Nanobody variants against a Streptomyces PP2C family phosphatase

The binder covers a surface of loops and a few strand residues, where hydrophobic side chains and glycines lie beside an acidic site. This surface belongs to a PP2C family protein-serine/threonine phosphatase from Streptomyces sp. NRRL WC-3549. All structures and binding outcomes here are computed, not measured.

Target sequence: RDVYKRQVPTGGGLQVGGDWYDVIPLPNGRIALIIGDVQGHDVRAAGLMGQLRIALRAYASEGHRPDAVLARASRFLSGLTHAYEPADGEDAVAAARFATCLYAEADPDSGTLDIARAGHPDPVVISVDGTAVIRQTAGGLPLGIETDTDYPTTRVVLGAGETIMLCTDGLIET

Starting nanobody (VHH, 113 residues): QVQLVESGGGLVQPGRSLRLSCAASGYTLSNKFVAWYRQAPGKQRELVASIFKYDVTHYADSVKGRFTISRDNGKNTVYLQMNSLKPEDTAVYYCNVLPPNYWGQGTQVTVSS

Predicted structure:
């Protein structure tokens, strides 16, 4: 059974933003697959991305289910941006940061993935004949928009020879 | 100067439809996070629907299947199609954009027999 991830560039213009991915082996034999992007292109966004990646790794390693991982990450991000005051001349919303994230917990033996999604595009499942279909998942708001919001988990089962793509911003702009 | 102007509200009977518009001037909505919020008298403002880049959408449970958010970048406008309206949908509806944090003045929707 195939577990697949891909990151593509964000676009022809240029802005290489705060998108990232992680692959984390979990104690239960499953694998956490994480892809995300923090709003903004400055040093503060890069710093928040690093902190969010560490927090997500910690929550995943503690055995939280995908929905709880994203809910905790949303509260974490809100706490990091809570006391920020914009510098003179900055827009007030430049201080309020949010992030997109897709968190999938894969069982490589059964080919199942449990997916929670925060403002990130749905994954794409590719059949053995090359047919690509968007696999709708329940999803929730980007992290940091609301402190206490749900991130329902959707289970996806891959058949033999099927591939799942965890899209970045640039991949879905066709 | 940036302005968000909501329109399309009104008084309708239950079961009917309305389409709200949020037109922006002085600011481009494409690839921004745009949300519709609503506030009924005596209640907290709540997020109803949002749309982000790549048309990734989110809906409150109370409106799923009845409301559809969409974006027309050529008109710099975001829409909320509200079908099967219920008295519980009565509220002032606001358009919000991030970044930064712009709000419109709101449009009243009243659903009553």
């Amino acid at each position: 059974r195939d577990v697949y991830k891909r990151q593509v560039p964000t676009g022809g213009g240029l802005q290489v933003g705060g998108d990232w991915y992680d692959v984390i082996p979990l104690p239960n034999g499953r694998i956490a697959l994480i892809i995300g992007d923090v709003q903004g292109h400055d040093v503060r966004a890069a710093g928040l991305m690093g902190q969010l990646r560490i927090a997500l790794r910690a929550y995943a390693s503690e055995g939280h289910r995908p929905d709880a991982v994203l809910a905790r990450a949303s509260r974490f991000l809100s706490g990091l941006t809570h006391a920020y005051e914009p510098a003179d001349g900055e827009d007030a919303v430049a201080a309020a940061r949010f992030a997109t994230c897709l968190y999938a917990e894969a069982d490589p033996d059964s080919g199942t993935l449990d997916i929670a999604r925060a403002g990130h595009p749905d994954p794409v499942v590719i059949s053995v004949d090359g047919t690509a279909v968007i696999r709708q998942t329940a999803g929730g708001l980007p992290l940091g928009i609301e402190t206490d919001t749900d991130y329902p988990t959707t289970r996806v089962v891959l058949g033999a020879g099927e591939t799942i793509m965890l899209c970045t911003d640039g991949l879905i702009e066709t | 100067q940036v302005q968000l102007v909501e329109s399309g509200g009104g008084l309708v009977q239950p079961g009917r439809s309305l389409r709200l518009s949020c037109a922006a001037s002085g600011y481009t909505l494409s690839n921004k996070f745009v949300a519709w919020y609503r506030q009924a008298p005596g209640k907290q403002r709540e997020l109803v629907a949002s749309i982000f880049k790549y048309d990734v959408t989110h809906y409150a449970d109370s409106v799923k299947g009845r409301f559809t958010i969409s974006r027309d970048n050529g008109k710099n406008t975001v829409y909320l199609q509200m079908n099967s309206l219920k008295p519980e949908d009565t509220a002032v509806y606001y358009c919000n954009v991030l970044p930064p944090n712009y709000w419109g003045q709101g449009t009243q929707v009243t659903v009553s027999s």

Numbering is sequential along each chain, not by an antibody scheme. Mutations are always in the binder, and each variant is made from and compared with the template, the best design so far.

1. Phenylalanine in place of Tyr54 (CDR2) and glycine in place of Pro99 (CDR3) likely give a far poorer binder than the template. Phe54 still rests on target Pro121, Asp169 and Ile172, but loses the contact with target Glu173 and the hydrogen bond to the Asp169 backbone. The missing hydroxyl, a more flexible CDR3 or both may be responsible.

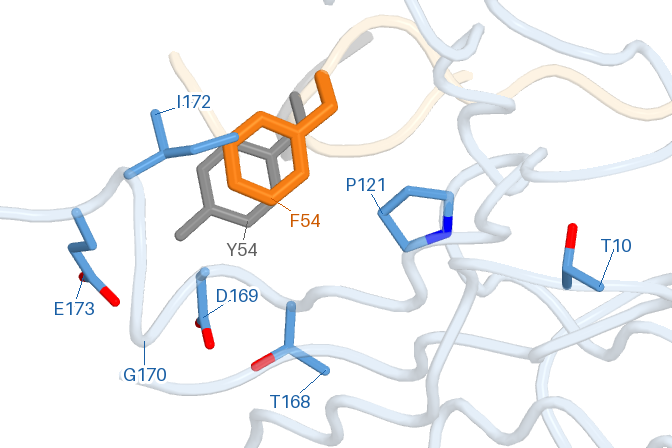
Phenylalanine (orange) in place of Tyr54 (gray), with target Pro121, Asp169 and Glu173 (blue). In every panel, a dashed line is a polar contact in that particular model; only those that persist from model to model count as bonds in the text.

2. With isoleucine in place of Phe52 (CDR2) and tryptophan in place of Leu98 (CDR3), modelled binding drops sharply. Phe52 lies against target Phe98 and Thr100, while Leu98 only grazes the surface. The variant has no reliable pose, so a lost ring and excess bulk are only candidate causes.

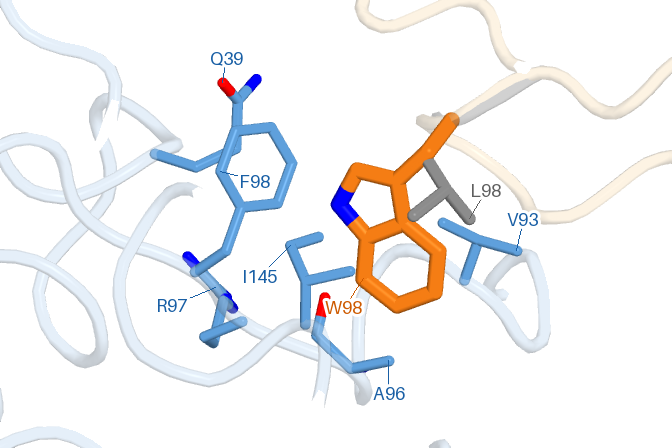
Tryptophan in place of Leu98, overlaid on the template's pose near target Phe98 and Ile145.

3. Leucine in place of Phe33 (CDR1) and arginine in place of Pro100 (CDR3) reduce predicted affinity. Phe33 covers a hydrophobic patch of target Phe98, Leu141, Pro142 and Ile145, and the smaller leucine misses Leu141. Arg100 gains a salt bridge to target Asp91 and contact with target Val93, apparently too little to compensate.

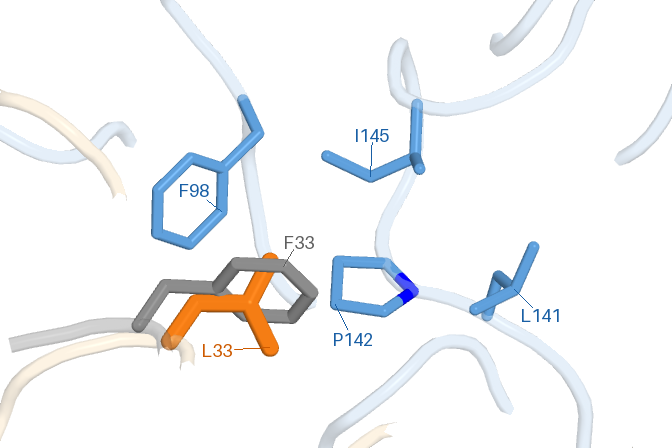
Leucine in place of Phe33, with target Phe98, Leu141, Pro142 and Ile145.

4. Valine in place of Leu98, with glycine in place of Asn101 (CDR3), is likely a setback. Valine settles against target Phe98, which leucine only brushes, and position 101 gains a faint contact with target Val93. These contacts do not explain the decline.

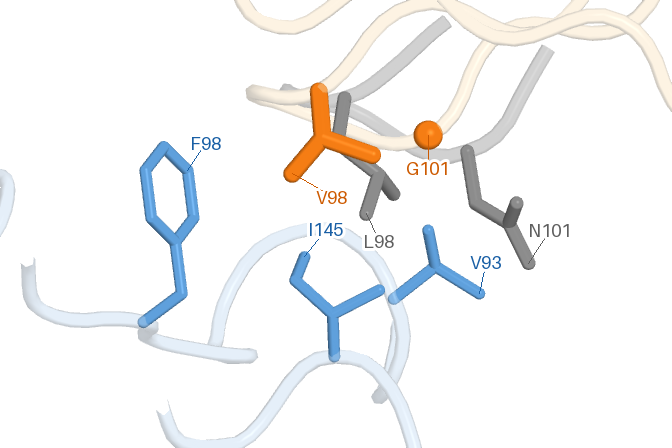
Valine in place of Leu98 and glycine in place of Asn101, with target Val93 and Phe98.

5. With methionine in place of Leu98 and arginine in place of Pro100, the binder is expected to bind about as tightly. Met98 reaches target Phe98, while Arg100, like proline, finds no lasting partner. Arginine seems tolerable, which hints that Leu33 is the liability in variant 3. The template stays.

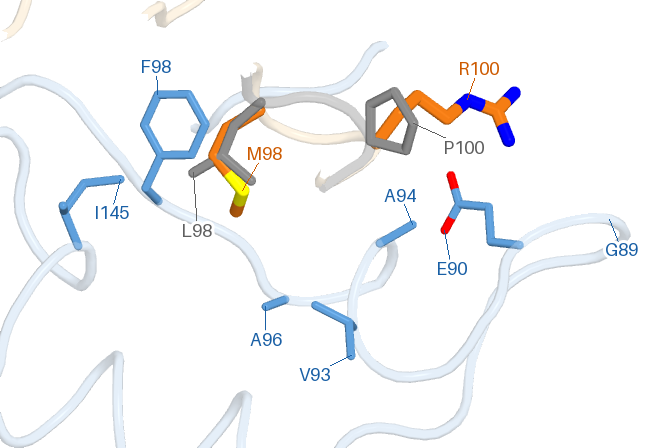
Methionine in place of Leu98 and arginine in place of Pro100, with target Val93 and Phe98.

6. With glutamate in place of Phe33 and tryptophan in place of Tyr54, the complex shows severely impaired predicted binding. No dependable pose emerges. A charge would suit the hydrophobic patch under Phe33 poorly, though the larger ring at 54 may also interfere.

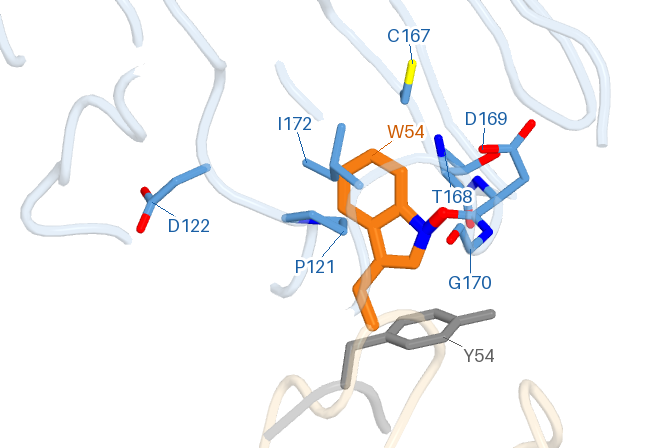
Tryptophan in place of Tyr54, with target Pro121, Asp169 and Ile172.

7. Arginine in place of Tyr54 and tyrosine in place of Pro100 likely give a better binder than the template. Arg54 keeps contact with target Pro121, Asp169 and Ile172 and hydrogen-bonds to the backbone of target Thr168; its charge plausibly suits this acidic site. Tyr100 and Pro99 now meet target Ala95, and Pro99 forms a backbone-to-backbone hydrogen bond with target Ala96. Either mutation may drive the gain, and both enter the template.

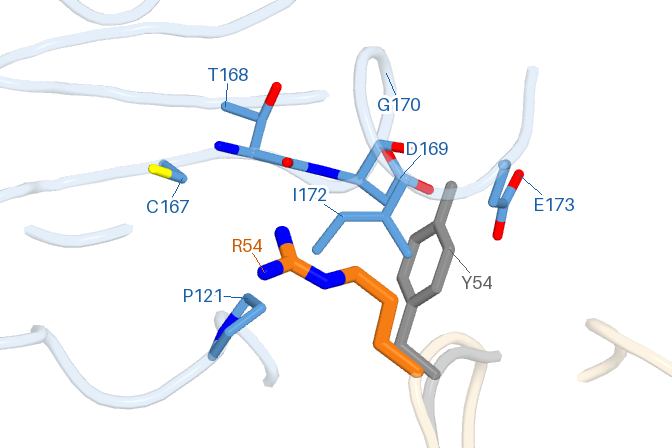
Arginine in place of Tyr54, with target Pro121, Thr168 and Asp169.

8. With tyrosine in place of Arg54 and asparagine in place of Leu98, modelled binding falls steeply. The hydrogen bond to target Thr168 goes, and polar Asn98 gives up leucine's contact with target Phe98. Phe33 also loses target Leu141, and Pro99 loses target Ala95 and Ala96, suggesting a wider loosening.

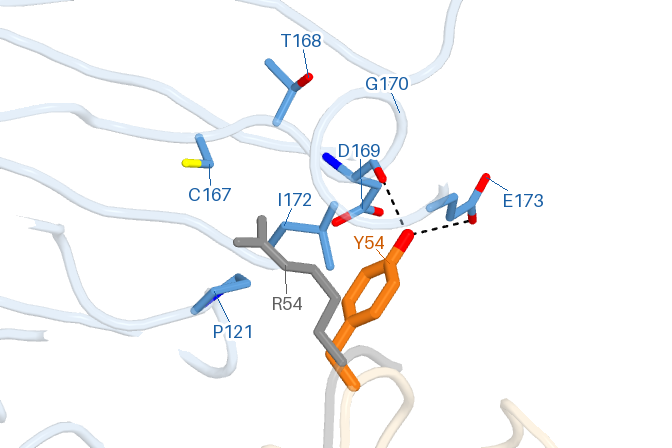
Tyrosine in place of Arg54, with target Pro121, Thr168 and Asp169.

9. Valine in place of Phe52 and phenylalanine in place of Pro99 greatly reduce predicted affinity. The binder cannot be placed with confidence. Valine may be too short to cover target Phe98 and Thr100, and removing proline may disturb the backbone bond to target Ala96.

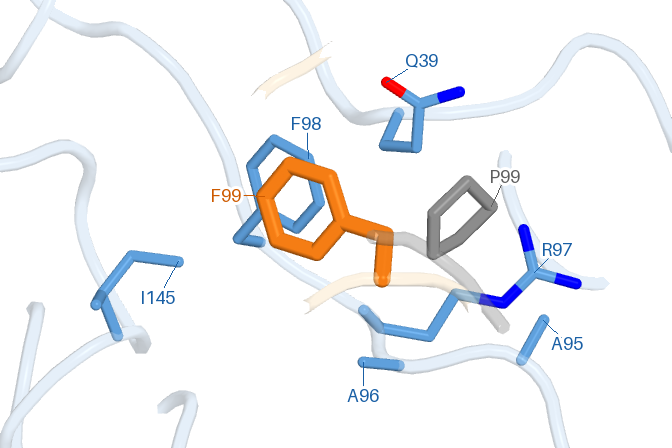
Phenylalanine in place of Pro99, overlaid on the template's pose near target Ala95 and Ala96.

10. Leucine in place of Phe52, with lysine in place of Arg54, is likely a major setback. The pose is uncertain even though hydrophobicity and charge are preserved. The flat ring at 52 or arginine's broad hydrogen-bonding group may therefore matter.

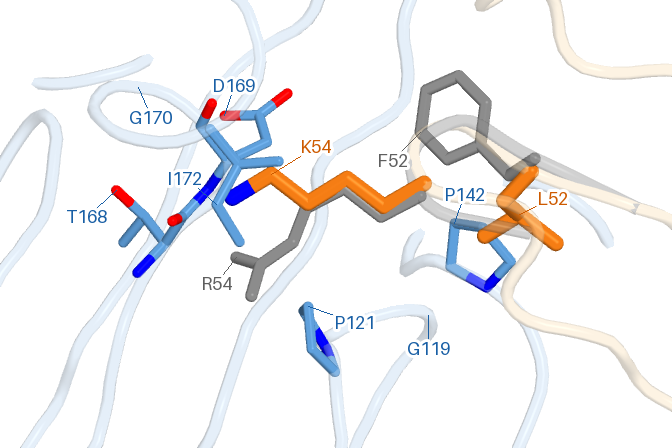
Leucine in place of Phe52 and lysine in place of Arg54, overlaid on the template's pose near target Pro121 and Asp169.

11. With tyrosine in place of both Phe33 and Leu98, the binder is expected to bind far less tightly. Both original residues touch target Phe98, and the variant finds no convincing pose. This hydrophobic patch may not accommodate extra bulk or hydroxyl groups.

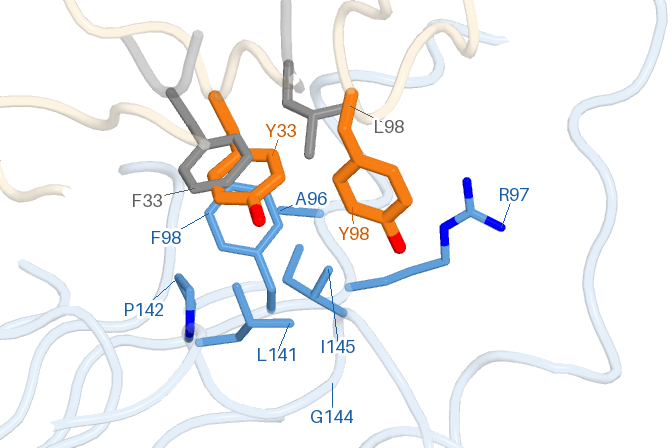
Tyrosine in place of Phe33 and Leu98, with target Phe98, Leu141 and Ile145.

12. With leucine in place of Phe33 and aspartate in place of Phe52, the complex shows greatly impaired predicted binding. Two rings that contact target Phe98 are gone, and no reliable pose remains. Burying a carboxylate there would probably add to the cost.

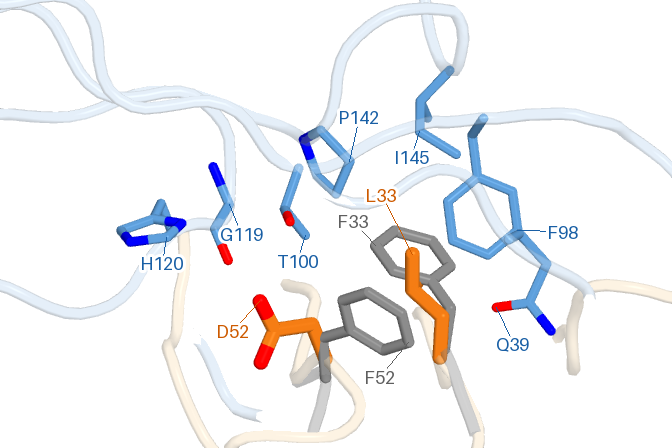
Leucine in place of Phe33 and aspartate in place of Phe52, overlaid on the template's pose near target Phe98 and Thr100.

13. Tyrosine in place of Phe52 and alanine in place of Pro99 likely give a much poorer binder than the template. Tyr52 retains target Phe98 and Thr100. Ala99 trades target Ala95 and Ala96 for Ile145, and binder Tyr100 also leaves Ala95. Although binder Tyr27 picks up target Val93, the losses suggest a displaced CDR3.

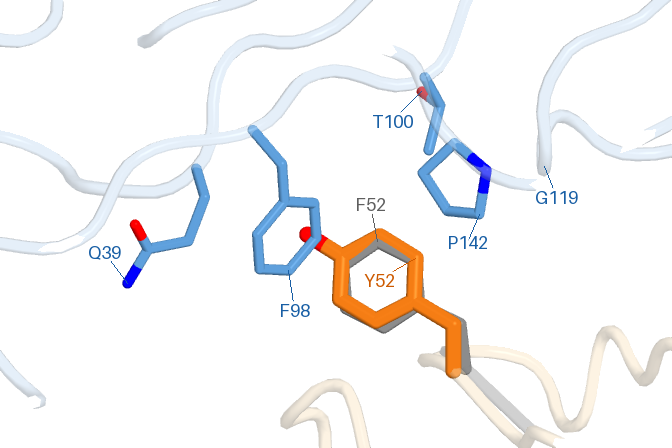
Tyrosine in place of Phe52, with target Phe98 and Thr100.

14. With lysine in place of Ser50 (CDR2) and leucine in place of Phe52, modelled binding drops heavily. The pose is unresolved. Ser50 skims target Leu141, an unpromising neighbour for a long charged side chain, but losing the ring at 52 could be enough by itself.

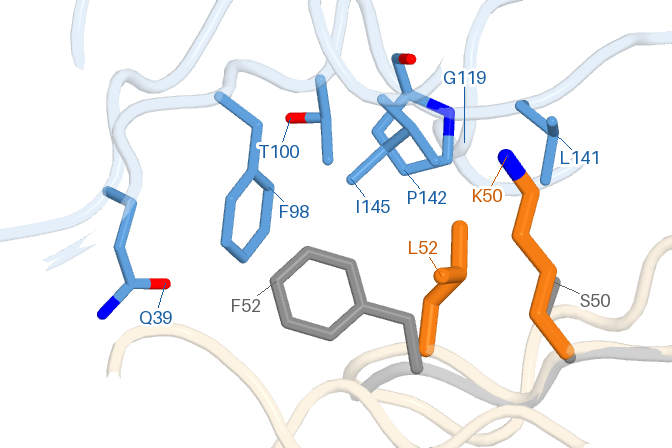
Lysine in place of Ser50 and leucine in place of Phe52, overlaid on the template's pose near target Phe98 and Leu141.

15. Tyrosine in place of Phe52 and tryptophan in place of Pro99 strongly reduce predicted affinity. Position 52 again keeps its partners. Trp99 lies against target Val93 and Arg97, while CDR3 loses its hold on target Ala95 and Ala96, so added bulk seems no substitute for proline's shape.

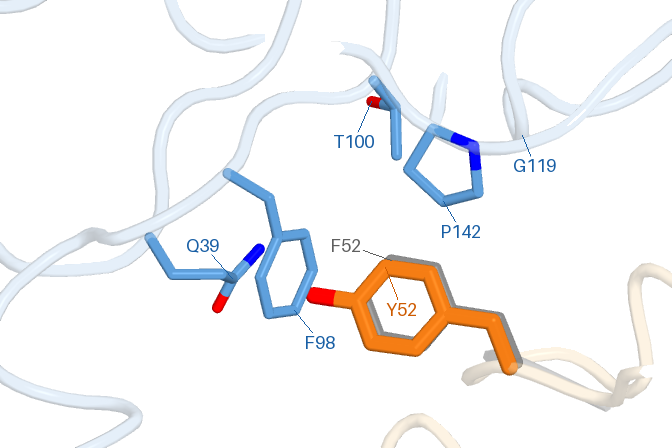
Tyrosine in place of Phe52, with target Gln39, Phe98 and Thr100.

16. Asparagine in place of Lys53, with alanine in place of Val56, both in CDR2, is likely a large setback. Lys53 forms salt bridges with target Asp37 and Asp169, and Val56 covers target Gly119, His120 and Pro121. The variant has no trustworthy pose, perhaps through lost charge, lost packing or both.

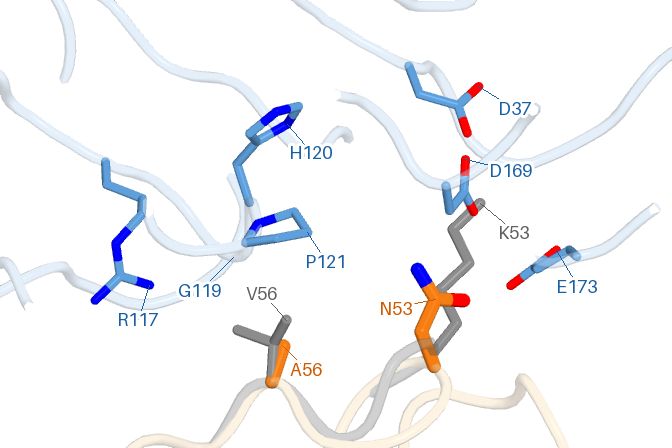
Asparagine in place of Lys53 and alanine in place of Val56, overlaid on the template's pose near target Asp37, His120 and Asp169.

17. With tyrosine in place of Phe52 and phenylalanine in place of Tyr100, the binder is expected to bind more tightly. Both rings keep their partners, and Pro99 adds a contact with target Gln39, a small change that does not reveal which mutation helps. Both enter the template. Since Tyr52 is accepted here, losing Pro99 is the likelier problem in variants 13 and 15.

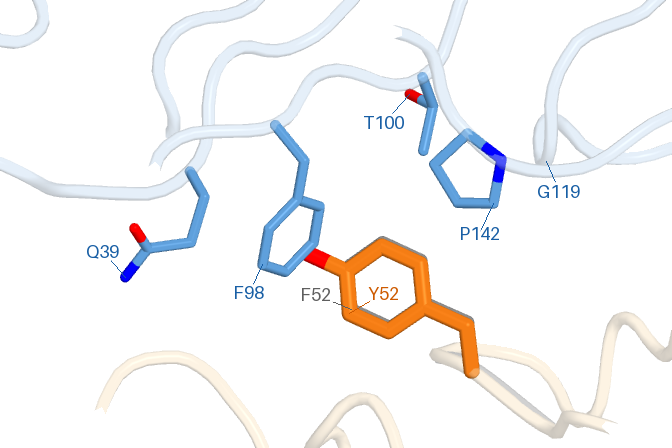
Tyrosine in place of Phe52, with target Gln39, Phe98 and Thr100.

18. With phenylalanine in place of Tyr52 and isoleucine in place of Phe100, the complex shows impaired predicted binding. Phe52 adds target Gln39, but Ile100 leaves target Ala95, and Pro99 loses both target Gln39 and its hydrogen bond to target Ala96. A ring at 100 may help seat CDR3.

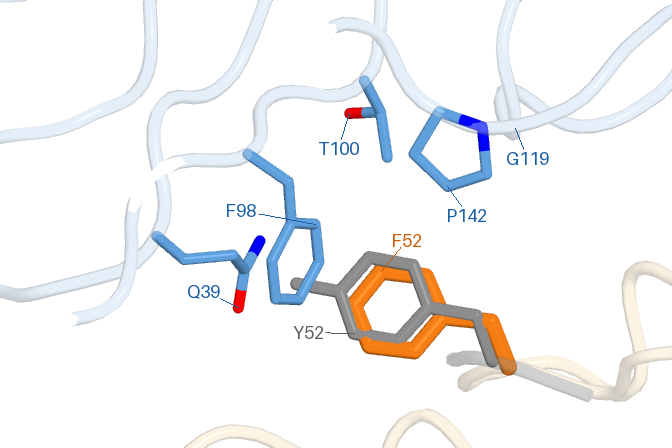
Phenylalanine in place of Tyr52, with target Gln39, Phe98 and Thr100.

The best design is variant 17, with tyrosine in place of the starting Phe52, arginine in place of Tyr54 and phenylalanine in place of Pro100. It is predicted to bind better than the starting nanobody, and its interface is modelled with confidence.

Final sequence: QVQLVESGGGLVQPGRSLRLSCAASGYTLSNKFVAWYRQAPGKQRELVASIYKRDVTHYADSVKGRFTISRDNGKNTVYLQMNSLKPEDTAVYYCNVLPFNYWGQGTQVTVSS

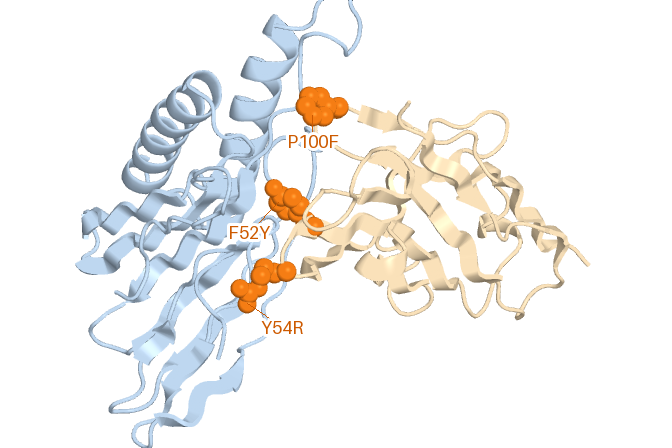
The final complex, with the target pale blue, the binder pale orange and side chains that differ from the start as orange spheres.

Against this target, the predictions favor aromatic rings around target Phe98: phenylalanine at binder position 33 and tyrosine or phenylalanine at 52, supported by leucine or perhaps methionine at 98. At the acidic site around target Asp37 and Asp169, they favor binder Lys53 and Arg54, with Val56 packed alongside. In CDR3 they favor Pro99 followed by an aromatic residue, set against target Ala95 and Ala96. Binder Leu47 and His58 also touch target Leu141 but are untested.

The predictions disfavor non-aromatic residues at 52, replacing Phe33 or Pro99, large rings or asparagine at 98, and giving up Lys53 and Val56 together. Because every variant carries two mutations, each preference at a single position remains an inference.